The target is the CheW-like domain-containing protein from the Solemya velum gill symbiont.

Target sequence: MSSKDPVRTLVLPLQGATAVLPQAGIAEIVSFSETEAIERPQGEIEILGLIDWHQFSVPVIALESVVGRPFGEPGAKAKVAICNALDNSQQHPAIGIVLESVPRVLVVEDGRRLPAAQEKSEFALSSRHQGDLVWIPDMEKIGHSVNQQLALD

Starting minibinder sequence: SDEAKRIMTLLFKHKAAVTALGLEAIPNKSDAVKNSIKTIKAYLKAIDAQDDPKEQLKLAQEVVKFIAENN

All structures and binding outcomes described here were computed predictions, not measurements.

## I7V

Predicted binding to the target rose with I7V, in the binder's first helix. The isoleucine had packed against target L114, A116, L125, S127 and I136, whereas the valine kept only L125 in this model. Binder M8 moved from target D110 and G111 to R113 and L114, binder A4 met target P115, and binder V64 left target D5. The smaller side chain may have let the helix settle more favorably against that loop. This variant became the running best.

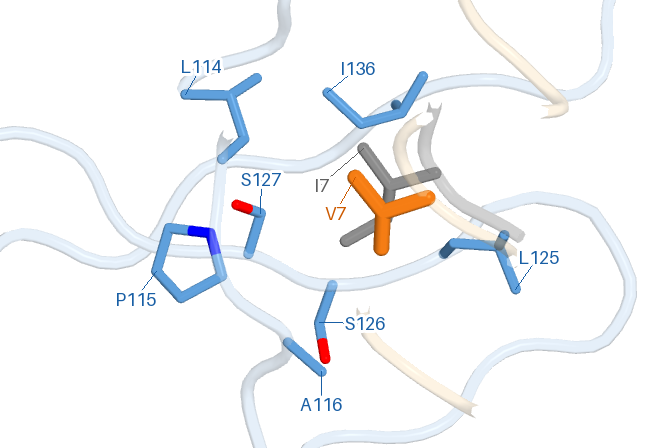
I7V beside target L114, A116, L125, S127 and I136, with the old side chain in gray, the new one in orange and target residues in blue. Each close-up shows one of several predicted models, with close polar atoms joined by dashes; a bond that most other predictions lack is treated as absent in the text.

## L11S and F12Q

With L11S and F12Q in helix 1, the binder's modelled hold on the target was far weaker. Binder L11 had rested on target P22, V108 and I136, and binder F12 on target V7. The variant could not be placed reliably, probably because polar side chains suited this hydrophobic patch poorly. Neither swap was tested alone, and neither was kept.

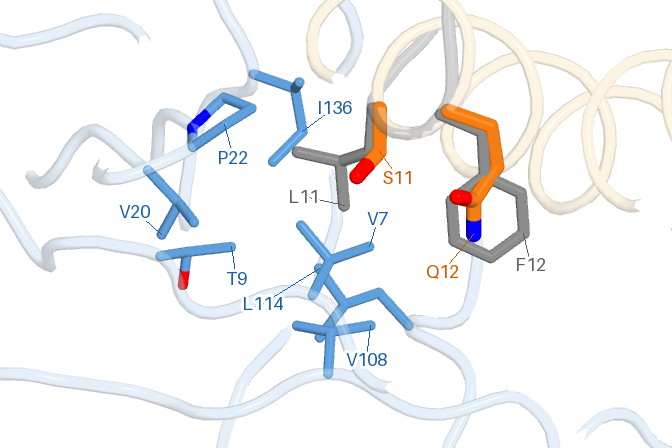
L11S and F12Q overlaid on the earlier design's pose, with target V7, T9, P22, V108 and I136.

## Q61N and A68E

Q61N and A68E, applied to helix 3, yielded a looser predicted binder. Binder Q61 had hydrogen-bonded to target D110, but the shorter asparagine only grazed target S3. Binder E68 still lay against target D5, as the alanine had, but now brought negative charges together. The lost bond, the repulsion or both could explain the result, and the pair was discarded.

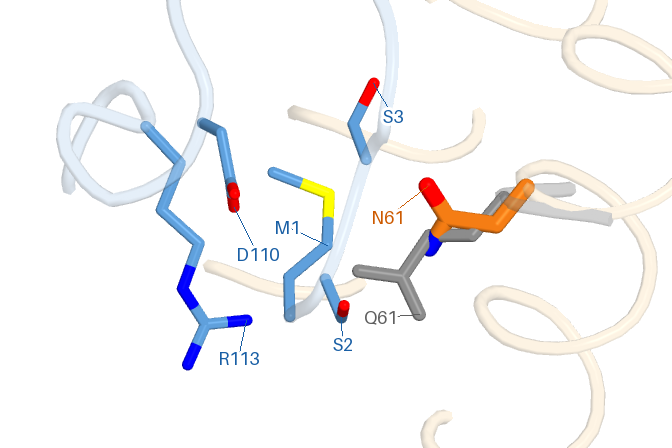
Q61N with target M1, S2, S3, D110 and R113.

## K15H and Q61E

Given K15H in helix 1 and Q61E in helix 3, computed binding rose. Binder H15 kept the lysine's contact with target V7 and added P22, while binder E61 exchanged the hydrogen bond to target D110 for a salt bridge with R113. Binder V64 also reached target V7. Both ring packing and charge pairing plausibly helped, though their shares could not be separated. Both swaps joined I7V in the running best.

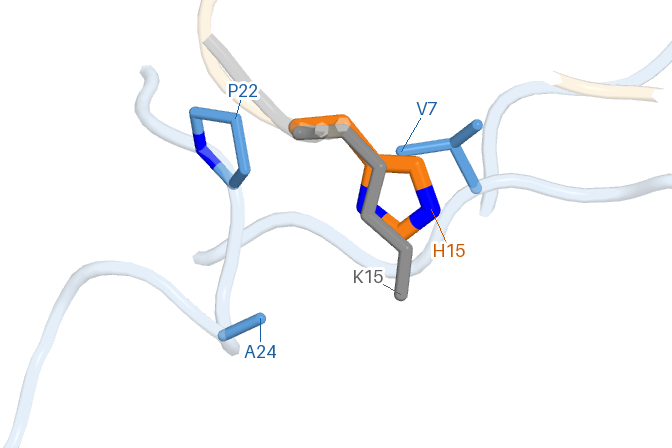
K15H with target V7, P22 and A24.

## R6L

In the R6L variant, the binder's predicted hold was essentially unchanged. Arginine and leucine alike only brushed target L125 from this spot on helix 1, so the more hydrophobic side chain apparently found little to cover. R6 was retained.

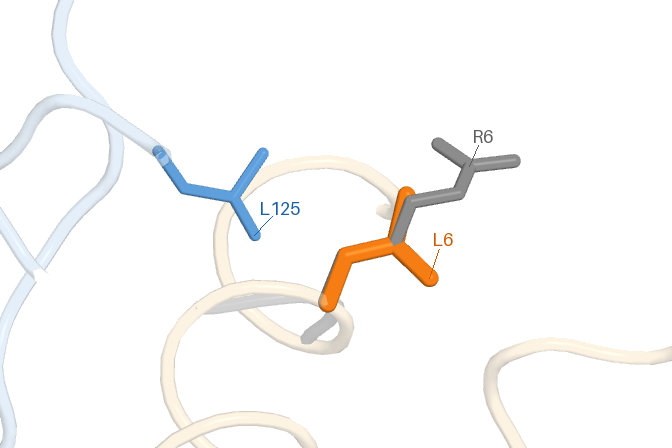
R6L with target L125.

## E3R and L11Q

E3R and L11Q, both in helix 1, yielded a far looser binder in the prediction. Binder E3 had only skimmed target A116, whereas L11 had nestled among target T9, P22 and V108. No dependable bound arrangement emerged for the variant. As with the earlier serine, a polar residue at position 11 was the likelier cause, although the charge reversal could not be excluded. Both swaps were dropped.

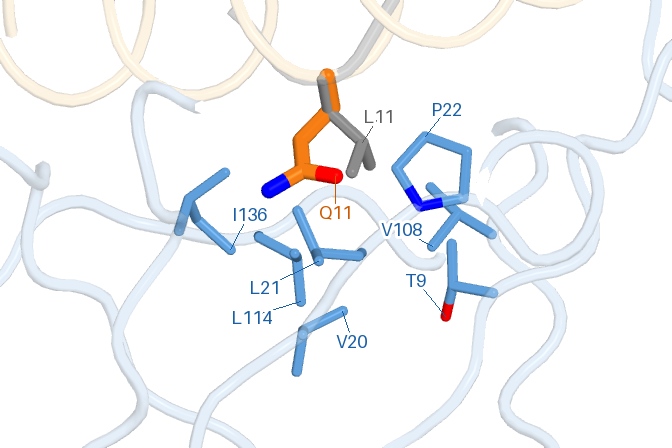
L11Q overlaid on the earlier design's pose, with target T9, P22, V108 and I136.

## E3V and V18L

Predicted binding dropped sharply with E3V and V18L in helix 1. Binder V3 and A4 both packed against target A116, and binder L18 added target L86 to the valine's contacts with A24, G25 and N84. However, binder H14 lost target L21, binder H15 lost target P22, and binder A17 lost target L86. The larger leucine may have displaced its neighbors, but its effect was not isolated. The running best stood.

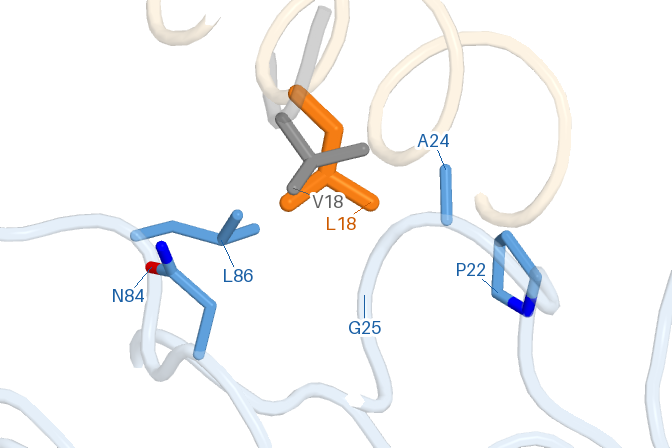
V18L with target P22, A24, G25, N84 and L86.

## A17M

With A17M in helix 1, the modelled hold stayed about the same. The methionine kept the alanine's contact with target L86 and extended to E140, while binder L57 met target R113. There seemed to be room for a longer side chain but little reward for it, and A17 stayed.

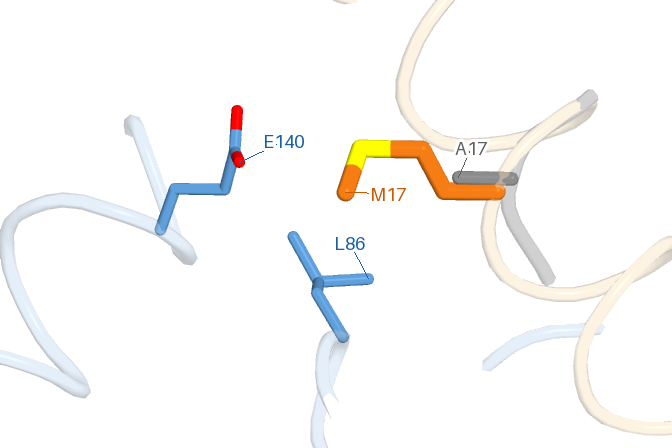
A17M with target L86 and E140.

## A4L and F12M

A4L and F12M, applied to helix 1, yielded a much looser predicted binder. Binder L4 touched target P115 just as the alanine had, but M12 made no lasting contact where the phenylalanine had covered target V7. Binder V64 picked up target D5. Losing the aromatic ring was a plausible cause, though extra bulk at position 4 may also have mattered. Neither swap was carried forward.

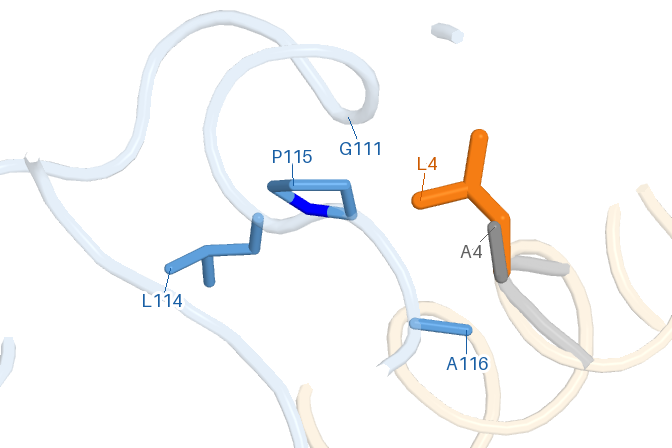
A4L with target G111, L114, P115 and A116.

## M8S and V18I

Computed binding dropped with M8S and V18I in helix 1. Binder M8 had spanned target V108, R113 and L114, and serine replaced that packing with a hydrogen bond to the L114 backbone. Binder I18 kept target A24 and G25 but traded N84 for P22. Nearby, binder H14 left target L21, gaining D138 and a hydrogen bond to the M139 backbone. The new bonds may not have repaid the lost methionine packing, or the isoleucine may have been too bulky. The pair was set aside.

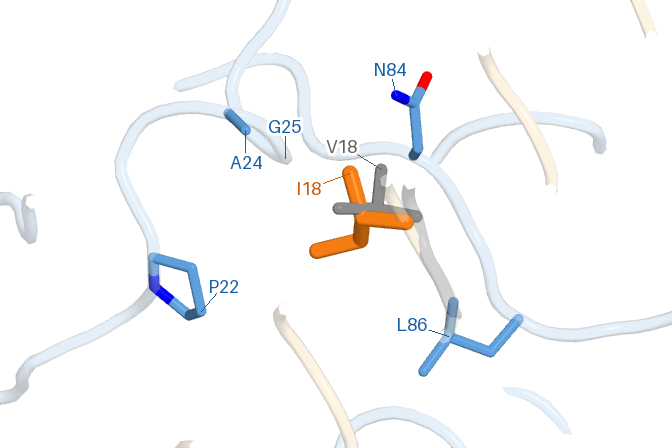
V18I with target P22, A24, G25, N84 and L86.

## A17Q and A68W

With A17Q in helix 1 and A68W in helix 3, the expected hold was roughly unchanged. Binder Q17 stayed on target L86 and hydrogen-bonded to E140, and binder W68 covered target P6 as well as D5. Binder V64 also met target D5, while binder M8 lost target V108. The gains may have been small or offset by that loss. Both alanines remained.

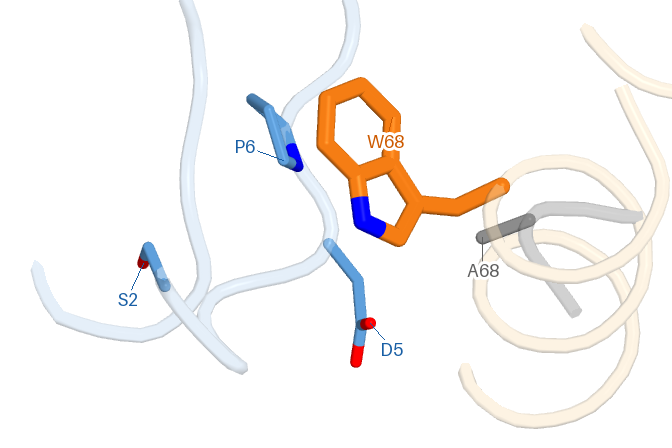
A68W with target S2, D5 and P6.

## H14N and H15Y

H14N and H15Y, neighbors in helix 1, yielded a looser modelled binder. Binder H14 had packed against target L21, P22, L86 and M139; asparagine kept only P22 and hydrogen-bonded to the P137 backbone. Binder Y15 added target A24 to V7 and P22, and binder M8 lost target V108. A small polar residue may have suited the hydrophobic surroundings of position 14 poorly, though the larger tyrosine could also have contributed. Neither was adopted.

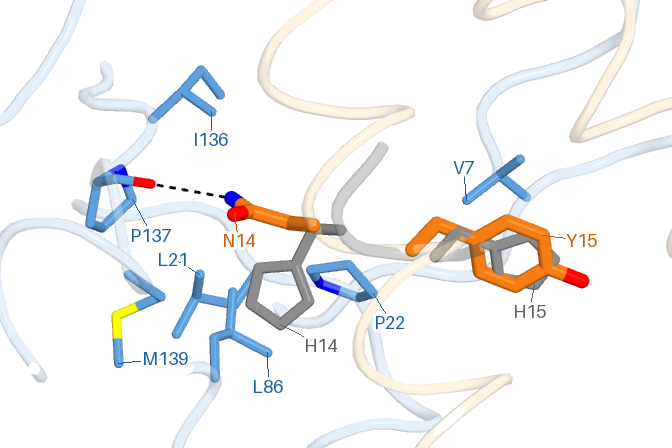
H14N and H15Y with target V7, L21, P22, L86, P137 and M139.

## Q50D

Predicted binding stayed about level with Q50D, in a binder loop. Neither side chain made persistent contact with the target, which probably explained why the added charge mattered little. The swap was not kept.

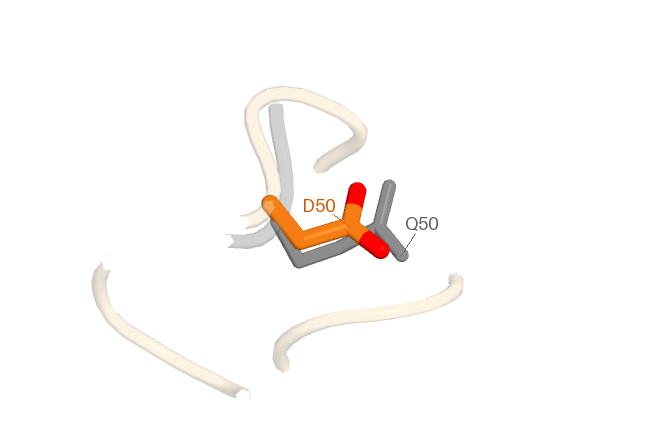
Q50D, with no target residue near enough to be drawn.

## S1N

In the S1N variant, the computed hold was much the same. At the binder's N-terminus, serine and asparagine each made only glancing contact with target A116, so this exchange of polar residues seemed peripheral. S1 was retained.

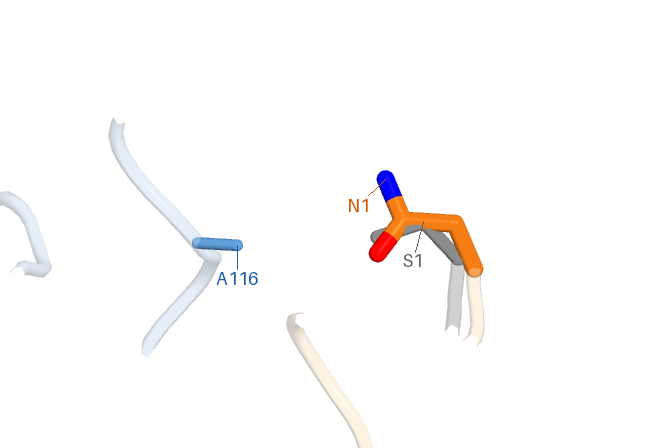
S1N with target A116.

## H14L and V18S

H14L and V18S, applied to helix 1, yielded a tighter predicted binder. Binder L14 kept target P22 and M139 but gave up L21 and L86, and binder S18 kept target A24 but gave up G25 and N84. These contacts alone did not explain the gain. Leucine may have matched the nonpolar surface better than histidine, and serine may have eased crowding, but neither was tested alone. Both entered the running best.

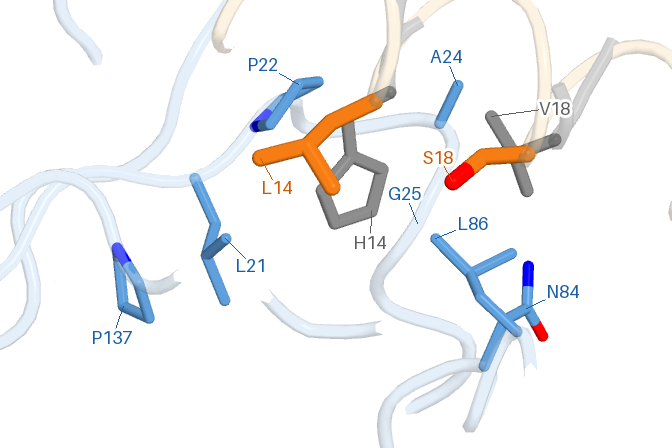
H14L and V18S with target L21, P22, A24, G25, N84 and L86.

## L57I

Given L57I in helix 3, modelled binding stayed about level. Either isomer only just reached target R113. Binder V7 lost target L114 and binder E61 lost target M1, with little apparent effect. The running best kept L57.

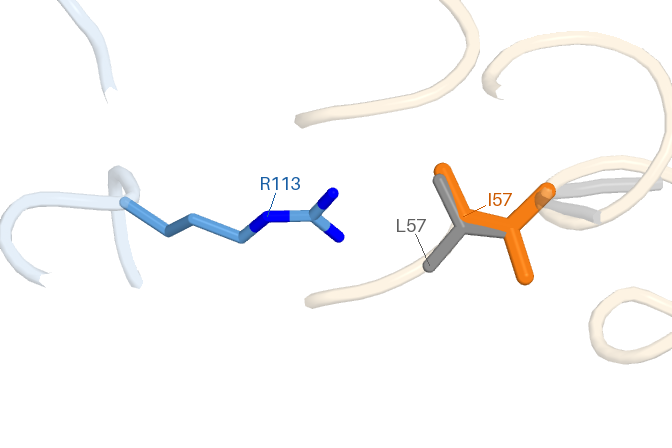
L57I with target R113.

## The final design

The best design overall was the H14L and V18S variant, which also carried I7V, K15H and Q61E. It was predicted to bind far better than the starting design, and its interface was modelled with confidence.

Final sequence: SDEAKRVMTLLFKLHAASTALGLEAIPNKSDAVKNSIKTIKAYLKAIDAQDDPKEQLKLAEEVVKFIAENN

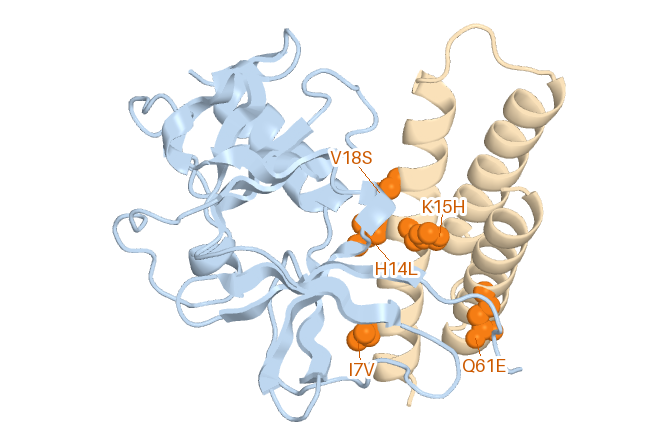
The whole final complex, with the target in pale blue, the binder in pale orange and side chains that differ from the start as orange spheres.

## What this target wants

The predictions favored a largely hydrophobic face on binder helix 1. At its center, binder L11 met target T9, P22 and V108, binder F12 met target V7, and binder L14 met target P22 and M139. Binder H15 added a ring against target V7 and P22. Toward the N-terminus, the binder's small A4, compact V7 and long M8 lined the target's R113 to A116 loop, while binder L10 covered target L125, I136 and D138. Farther along, the binder's small S18 faced target A24, and binder A17 and L21 rested on target L86. On helix 3, the favored arrangement paired a glutamate at position 61 with target R113.

The predictions argued against polar residues at binder position 11, loss of the ring at 12, short polar residues at 8, 14 or 61, anything larger than valine at 18, and an acid at 68 beside target D5. Each of these cautions came from paired swaps and so remained an inference. Longer side chains at binder position 17, tryptophan at 68 and the swaps tried at 1, 6, 50 and 57 brought no clear predicted benefit.